# Fitting an antibody Fv to a helix on a putative endonuclease

The surface covered by the binder consisted of a helix, nearby loops and a small part of a strand on a putative endonuclease from Rhodobacterales. The binder was an antibody Fv, with chains called VH and VL. All structures and changes in binding described here were computed predictions, not laboratory observations.

Target sequence: MSTEILPPALDARRQTGRASYEDGVAAEDGVARHYEGLGARVVARRWRGPGGEIDLVCVQGVDIVFVEVKKAETHDEAAMRLSGTQLARICASAEAWLADHDSGLACARVDLALVDGAGRIAVIENVSLV

Starting design: VH: EVQLVQSGAEVKKPGASVKVSCKASGYTKTVYLMHWVRQAPGQGLEWIGYIIVGFGPTTYARKFQGRVTMTADTSTSTVYMELSSLRSEDTAVYYCARLPNLPGEGFSYWGQGTLVTVSS VL: DVQVTQSPSSLSASVGDRVTITCRSSQSPVSDRGYNSFSWYLHKPGKAPQLLIYEVSNRASGVPDRFSGSGSGTDFTLTISSLQPEDFATYYCQQEDDDIFTFGQGTKVEIK

The two are predicted to dock like this:
């Protein structure tokens, strides 16, 4: 029978950080599949712009959809992680992406994709509108 | 160069409303935060809130929720802050400001300030 | 609500002195994504505030080397290594937590 040694506190912190990163990648993969199942094509992931990384960039018909992924135990908790300052940063990166890849004619929106503890996905479309 | 030009001084009675404008020029981005900050006589700087220009969401300090409304007219590059139910303690210089938000953004831009005086 | 305590409220110093101003917050201003927007401003009567330090320790464009910022967690410091006559002003720290922006009470620096 194998015996496992419990990791020290420092190792636990590193393992937790690694697991959180892998959970984020898995959540983004699930969201990408979700948009592809709706007929979208994922054209970029973790695209770095002047406001930081955009989690996903999708093309859906004539729309370009910039997706922010938030994960928590519930969709409501995930939605509460939306930040207005972060939204403004995402929009700055989205503008840069459009300047690099579009003639200014595409319709664009920002969506919030919520992933719960079971990997279930809910989307709030066009979260930049008031 | 970015410039923020505010509307002129206002004198109001208690219970009235005031609407201060802030016209931006020389900016290079279509989506940004515009903050409002005030300073009452003998007091420090006090944050009121911001509006995300281009997309519209606002966030207000708890102290001002229910009395402040911020709006933007992108066609004229003008942001507005309206404060209602004015009290004498609302007497202050009101500033619009662009504060750092993006990584590496090492500048701020402030309007010249608008004096609002609330007196009976 | 986040509380930001700035100290001292005022100080008097001579040209050439080293000046230290501190801010302590009830909550860390670091975002989910690790971004820390903690900033320092200079404000003179009759003028608009001026950004000195952004993101804890970065000098804003045109700000002299004598200004430096430091800090982590909930404790932040502005240092002026050799006070100059033009540094007579009121200094404010400012932080953001969960989209709420808070200024410290201010520190008035008077030249003896």
């Amino acid at each position: 029978m194998s015996t496992e040694i419990l990791p020290p506190a420092l190792d636990a912190r590193r393992q937790t950080g690694r697991a959180s990163y892998e959970d984020g990648v898995a959540a983004e993969d699930g969201v990408a599949r979700h948009y592809e199942g709706l007929g979208a094509r994922v054209v970029a992931r973790r695209w770095r712009g002047p406001g930081g990384e955009i989690d996903l960039v999708c093309v859906q018909g004539v729309d370009i959809v910039f997706v922010e992924v938030k994960k928590a135990e519930t969709h409501d908790e995930a939605a509460m992680r939306l930040s207005g300052t972060q939204l403004a940063r995402i929009c700055a990166s989205a503008e840069a992406w459009l300047a690099d890849h579009d003639s200014g004619l595409a319709c664009a929106r920002v969506d919030l994709a919520l992933v719960d503890g079971a990997g279930r996905i809910a989307v709030i479309e066009n979260v930049s509108l008031v | 160069e970015v410039q923020l030009v505010q509307s002129g001084a206002e004198v109001k009675k208690p219970g009235a409303s005031v609407k201060v404008s802030c016209k931006a020029s020389g900016y290079t981005k279509t989506v940004y935060l515009m903050h409002w900050v005030r300073q009452a006589p003998g007091q420090g700087l006090e944050w009121i809130g911001y509006i995300i220009v281009g997309f519209g969401p606002t966030t207000y300090a708890r102290k001002f929720q229910g009395r402040v409304t911020m709006t933007a007219d992108t066609s004229t590059s003008t942001v507005y802050m309206e404060l209602s139910s004015l009290r004498s303690e609302d007497t202050a210089v009101y500033y619009c400001a662009r504060l750092p938000n993006l990584p590496g953004e090492g500048f701020s831009y402030w309007g010249q300030g608008t004096l609002v005086t609330v007196s009976s | 609500d986040v509380q930001v305590t700035q100290s001292p409220s005022s100080l008097s110093a001579s040209v050439g002195d080293r000046v230290t101003i501190t801010c302590r917050s009830s909550q860390s201003p670091v975002s989910d994504r690790g971004y820390n927007s903690f900033s320092w401003y200079l404000h003179k009567p009759g003028k608009a505030p001026q950004l000195l330090i952004y993101e804890v320790s970065n000098r804003a464009s045109g700000v002299p080397d004598r200004f430096s910022g430091s800090g982590s967690g909930t404790d932040f410091t502005l240092t002026i290594s050799s006070l100059q006559p033009e540094d007579f002003a009121t200094y404010y720290c400012q932080q953001e937590d969960d989209d709420i922006f808070t200024f410290g009470q201010g520190t008035k620096v008077e030249i003896k």

Residues were numbered sequentially along each chain, without an antibody numbering scheme. Each candidate was made from the best design so far, the incumbent, and compared with it.

## The VL side of the interface

The first candidate carried VL Phe101Ser, in CDR-L3, where the phenylalanine had rested against target Thr85. The edit was expected to hurt badly, and the starting design remained the incumbent. The serine variant could not be placed on the target with confidence, so its contacts were unknown. A small polar side chain probably could not replace the support that the ring gave near the start of the helix.

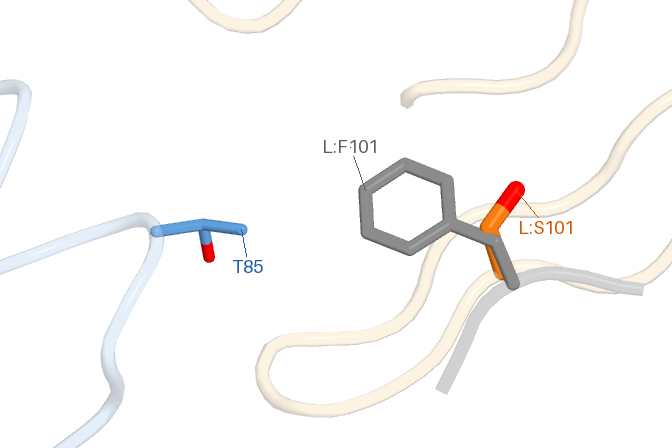
VL Phe101Ser beside target Thr85, with the variant laid onto the earlier design's pose, the old side chain in gray, the new one in orange and the target in blue. Only one of the repeated predictions is pictured each time, with dashes for its possible hydrogen bonds; the text goes by what most predictions agree on, which may be fewer bonds.

VL Arg33Asp reversed a charge in CDR-L1, where the arginine had formed salt bridges with target Asp55 and Glu68. This was expected to help greatly, and the candidate became the incumbent. The aspartate lay against target Gln86 and formed a salt bridge with target Arg89, which also gained a hydrogen bond from VL Ser31. Meanwhile, VH Asn101 lost its packing against that arginine, and VL Asp99 lost a hydrogen bond to target Ser83. An acid apparently suited a loop so close to the target's basic Lys70, Arg81 and Arg89, enough to outweigh the contacts given up.

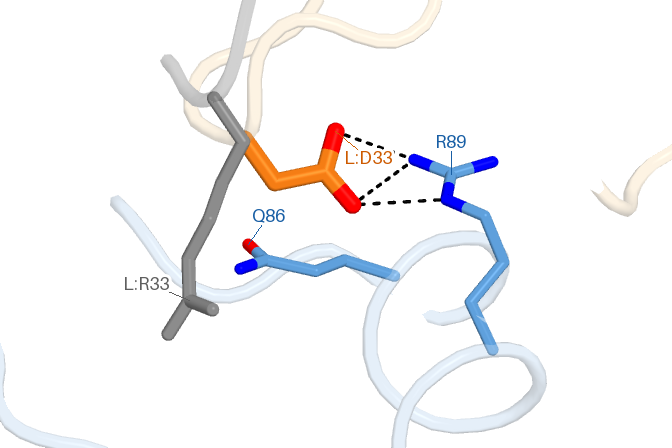
VL Arg33Asp with target Gln86 and Arg89, the old binder laid onto the new pose.

In CDR-L3, VL Asp97Gln replaced an aspartate that had no lasting contact with the target. Predicted binding was about the same, and the edit was not kept. The glutamine made no lasting contact either, suggesting that this charge mattered little to the interface.

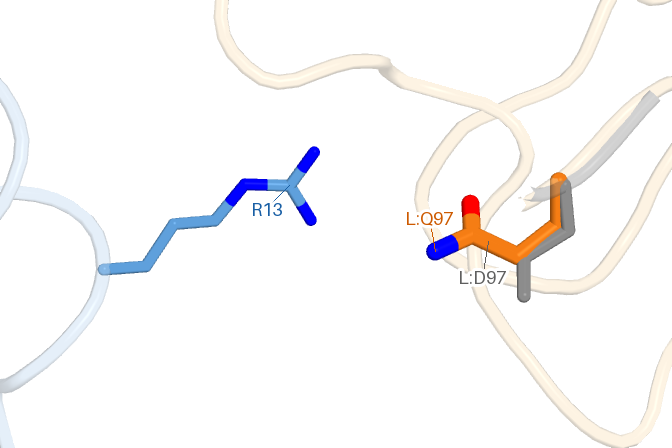
VL Asp97Gln, shown with target Arg13.

## CDR-H2 and the loops around the helix

VH Gly54Pro altered a CDR-H2 glycine that had only grazed target Val130. It was expected neither to help nor to hurt, so the incumbent stood. The proline had no steady partner, and neighboring VH Phe55 lost contact with target Leu87. The loop seemed to tolerate a more rigid residue without profiting from it.

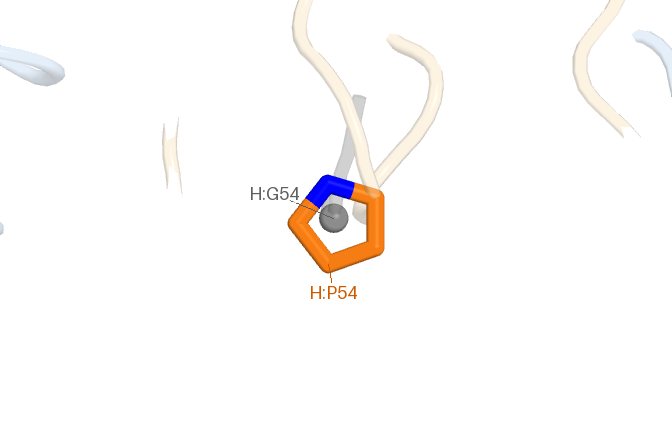
VH Gly54Pro, with no target residue close enough to be drawn.

The next candidate combined VH Pro103Val with VL Asp99Gly. The proline had sat against target Gly51, while the aspartate had contacted target Ser83 and hydrogen-bonded to the backbone of Gly84 and Thr85. Together the edits were expected to hurt severely, and both were dropped. The binder shifted, leaving the valine just brushing target Pro50 and the glycine scarcely reaching target Ser83 and Thr85. Aspartate is well suited to the exposed backbone amides at the start of a helix, so its removal was a plausible cause, although neither edit was tested alone.

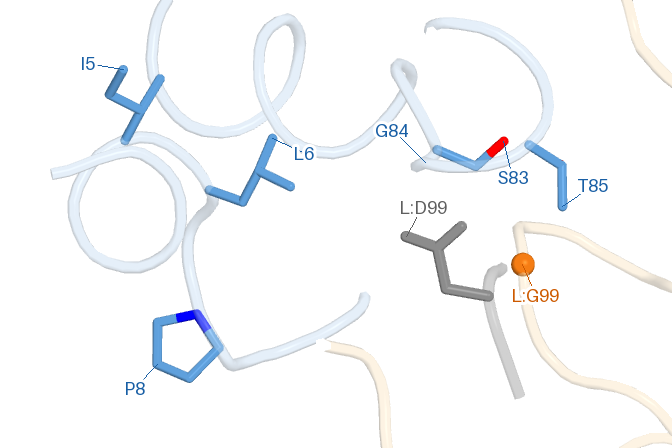
VL Asp99Gly with target Ile5, Leu6, Pro8, Ser83, Gly84 and Thr85.

VH Asn101Ala changed a CDR-H3 residue that had hydrogen-bonded to the backbone of target Thr85 and, through both its side chain and its backbone, to target Arg89. The edit was expected to hurt a great deal and was rejected. No reliable binding arrangement emerged for the variant. Alanine has no side-chain amide, so it probably left the loop without the polar links that located it on the helix.

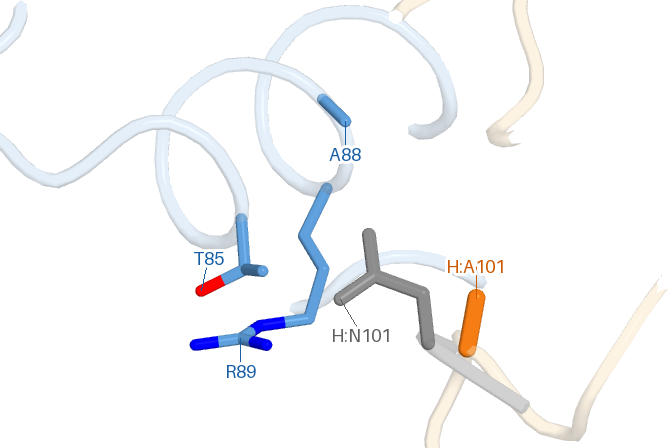
VH Asn101Ala with target Thr85, Ala88 and Arg89.

Another candidate paired VH Phe55Leu with VH Asn101Val. The phenylalanine had lain against target Leu87, Ser128 and Leu129, and the asparagine had made its hydrogen bonds to target Thr85 and Arg89. The pair was expected to hurt markedly, leaving the incumbent in place. The leucine retained target Leu87 and Ser128. The valine touched target Thr85 and kept the backbone hydrogen bond to Arg89, but could make none through its side chain. VL Asp99 regained its bond to target Ser83, while VL Ser31 lost its bond to target Arg89 and VL Asp33 its contact with target Gln86. Given the alanine result, the missing amide was the likelier cause, though the pairing left this uncertain.

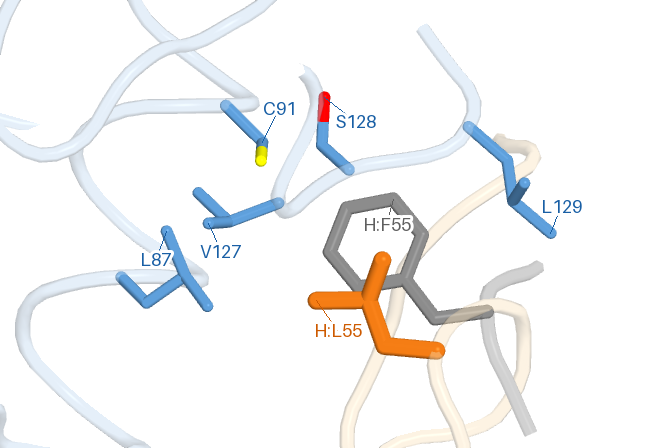
VH Phe55Leu with target Leu87, Cys91, Val127, Ser128 and Leu129.

With VL Tyr35Gln, CDR-L1 exchanged a ring that had leaned on target Arg89 for a flexible amide. This edit was expected to hurt substantially and was discarded. The glutamine hardly reached the arginine. VH Asn101 gained packing against target Arg89 but lost its backbone hydrogen bond to it, and the links from VL Ser31 to Arg89 and from VL Asp33 to target Gln86 also disappeared. The broad aromatic face had probably held the arginine in position for its other partners.

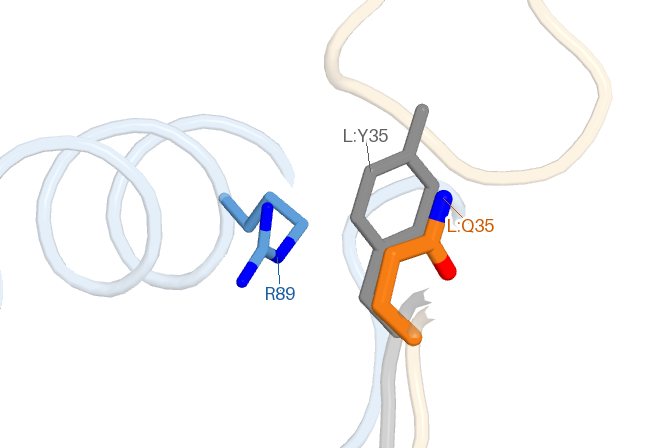
VL Tyr35Gln beside target Arg89.

## The base of CDR-H3 and the VH edge

VH Phe107Ser replaced a residue at the base of CDR-H3 that had no persistent target contact. The edit was expected to help, and this candidate took over as the incumbent. The serine had no persistent contact either, so the contacts did not explain the gain. An indirect effect on the seating of the loop was one possibility.

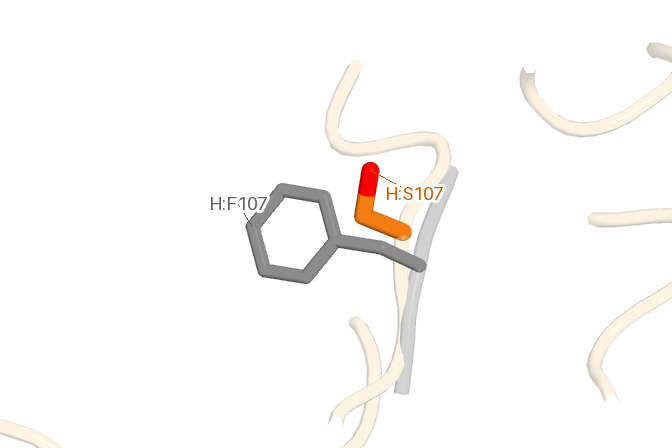
VH Phe107Ser, with no target residue near enough to appear.

VH Lys29Tyr and VH Phe55Leu were then made together. The lysine had only skimmed target Glu95, and in this incumbent the phenylalanine had contacted target Leu87, Cys91 and Ser128. The combination was expected to help, and both edits were carried forward. The tyrosine settled against target Pro50, Ala92 and Glu95, while the leucine kept target Leu87 and Ser128 but gave up Cys91. The new ring may have added useful packing between the helix and the adjacent loop, but neither edit could be credited separately. Leucine was at least acceptable in this setting, which strengthened the suspicion that VH Asn101Val had harmed the earlier pair.

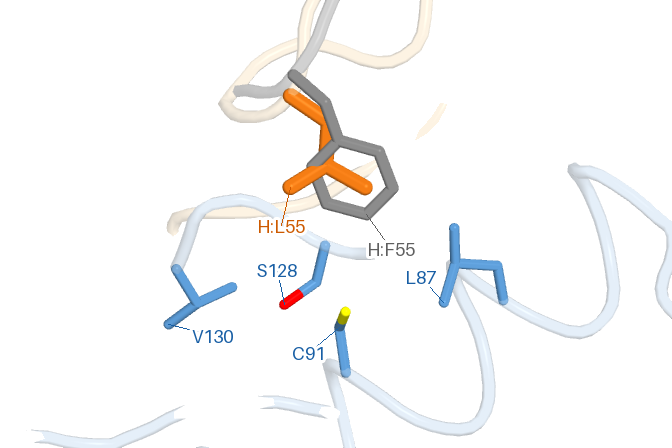
VH Phe55Leu with target Leu87, Cys91, Ser128 and Val130.

## CDR-L1, CDR-L2 and CDR-H1

VL Asp32Glu lengthened an acid that had formed salt bridges with target Lys70 and Arg81 and rested against the latter. No appreciable change in binding was expected, and the aspartate stayed. The glutamate reproduced those contacts, probably because its long, flexible partners could accommodate either acid.

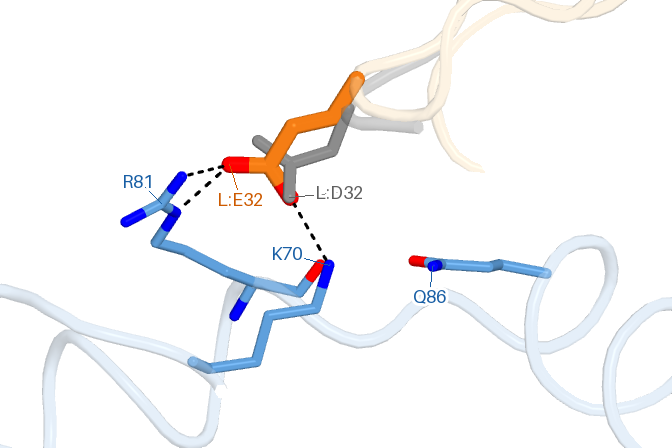
VL Asp32Glu with target Lys70, Arg81 and Gln86.

In CDR-L2, VL Ala60Gly removed the methyl group from a residue with no regular target contact. The predicted effect was neutral, and the incumbent was retained. The glycine also made no regular contact, as would fit a position outside the binding surface.

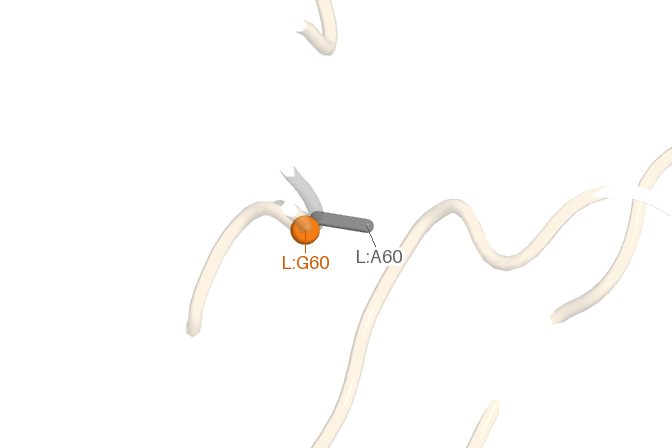
VL Ala60Gly, with no target residue within drawing distance.

A further candidate joined VH Val31Thr to VL Ser31Tyr. The valine had nestled against target Ala88 and Cys91, with a backbone hydrogen bond to target Glu95, whereas the serine by now made only glancing contact with target Arg89. These edits were expected to hurt heavily, and neither was adopted. The threonine preserved the packing but lost the bond to Glu95. The tyrosine hydrogen-bonded to target Ser83 and Thr85 and pressed against Ser83 and Gln86. However, VH Asn101 lost its backbone bond to target Arg89, and VL Asp33 lost contact with target Gln86. The bulky ring may have disturbed its neighbors, or the threonine hydroxyl may have suited a nonpolar patch poorly. In either case, new contacts did not ensure a better prediction.

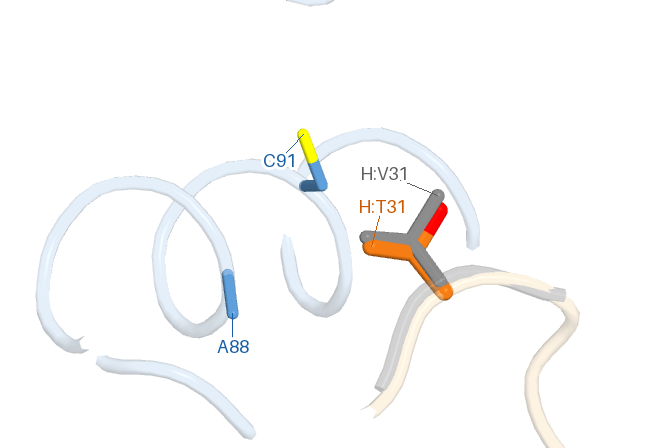
VH Val31Thr with target Ala88 and Cys91, the old binder laid onto the new pose.

VH Thr30Asn changed a CDR-H1 residue whose backbone and side chain had both hydrogen-bonded to target Glu95. The edit was expected to make little difference, so the threonine was kept. The asparagine maintained the backbone bond and traded the side-chain bond for packing against the glutamate, apparently an even exchange.

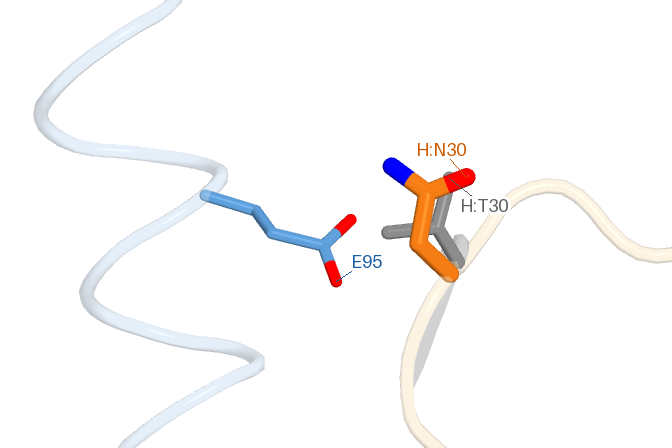
VH Thr30Asn beside target Glu95.

## The interface as a whole

The best design carried VL Arg33Asp together with VH Lys29Tyr, Phe55Leu and Phe107Ser. Relative to the start, these edits were expected to help greatly, and the interface was predicted with confidence.

Final design: VH: EVQLVQSGAEVKKPGASVKVSCKASGYTYTVYLMHWVRQAPGQGLEWIGYIIVGLGPTTYARKFQGRVTMTADTSTSTVYMELSSLRSEDTAVYYCARLPNLPGEGSSYWGQGTLVTVSS VL: DVQVTQSPSSLSASVGDRVTITCRSSQSPVSDDGYNSFSWYLHKPGKAPQLLIYEVSNRASGVPDRFSGSGSGTDFTLTISSLQPEDFATYYCQQEDDDIFTFGQGTKVEIK

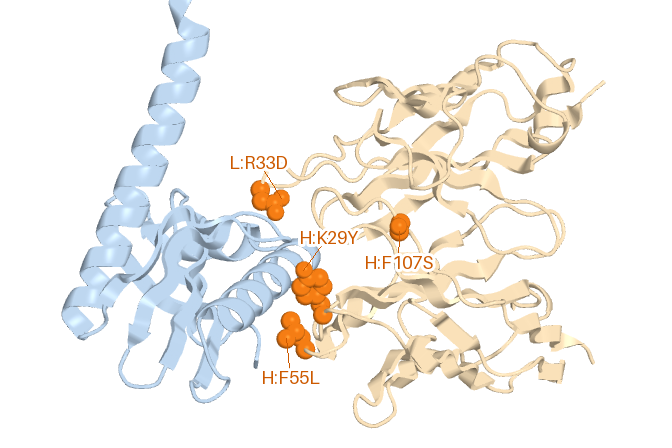
The whole final complex, with the target in pale blue, the binder in pale orange and the side chains that differ from the start as orange spheres.

The predictions favored a binder that surrounded target Arg89 with complementary chemistry: an acid at VL position 33, an aromatic ring at VL 35 and a hydrogen-bonding asparagine at VH 101. Either aspartate or glutamate at VL 32 served target Lys70 and Arg81. Around target Thr85, they favored keeping VL Phe101 and probably VL Asp99, although the latter was changed only alongside VH Pro103.

Farther along the helix and on its flanks, the preferred design used packing from VH Tyr29, Val31 and Leu55, each assessed only in a paired edit, with threonine or asparagine at VH 30 facing target Glu95. Serine was preferred to phenylalanine at VH 107 for reasons the contacts did not reveal. The predictions argued against a positive charge at VL 33, against replacing the rings at VL 35 and VL 101 with smaller polar groups, and against a nonpolar side chain in place of the amide at VH 101.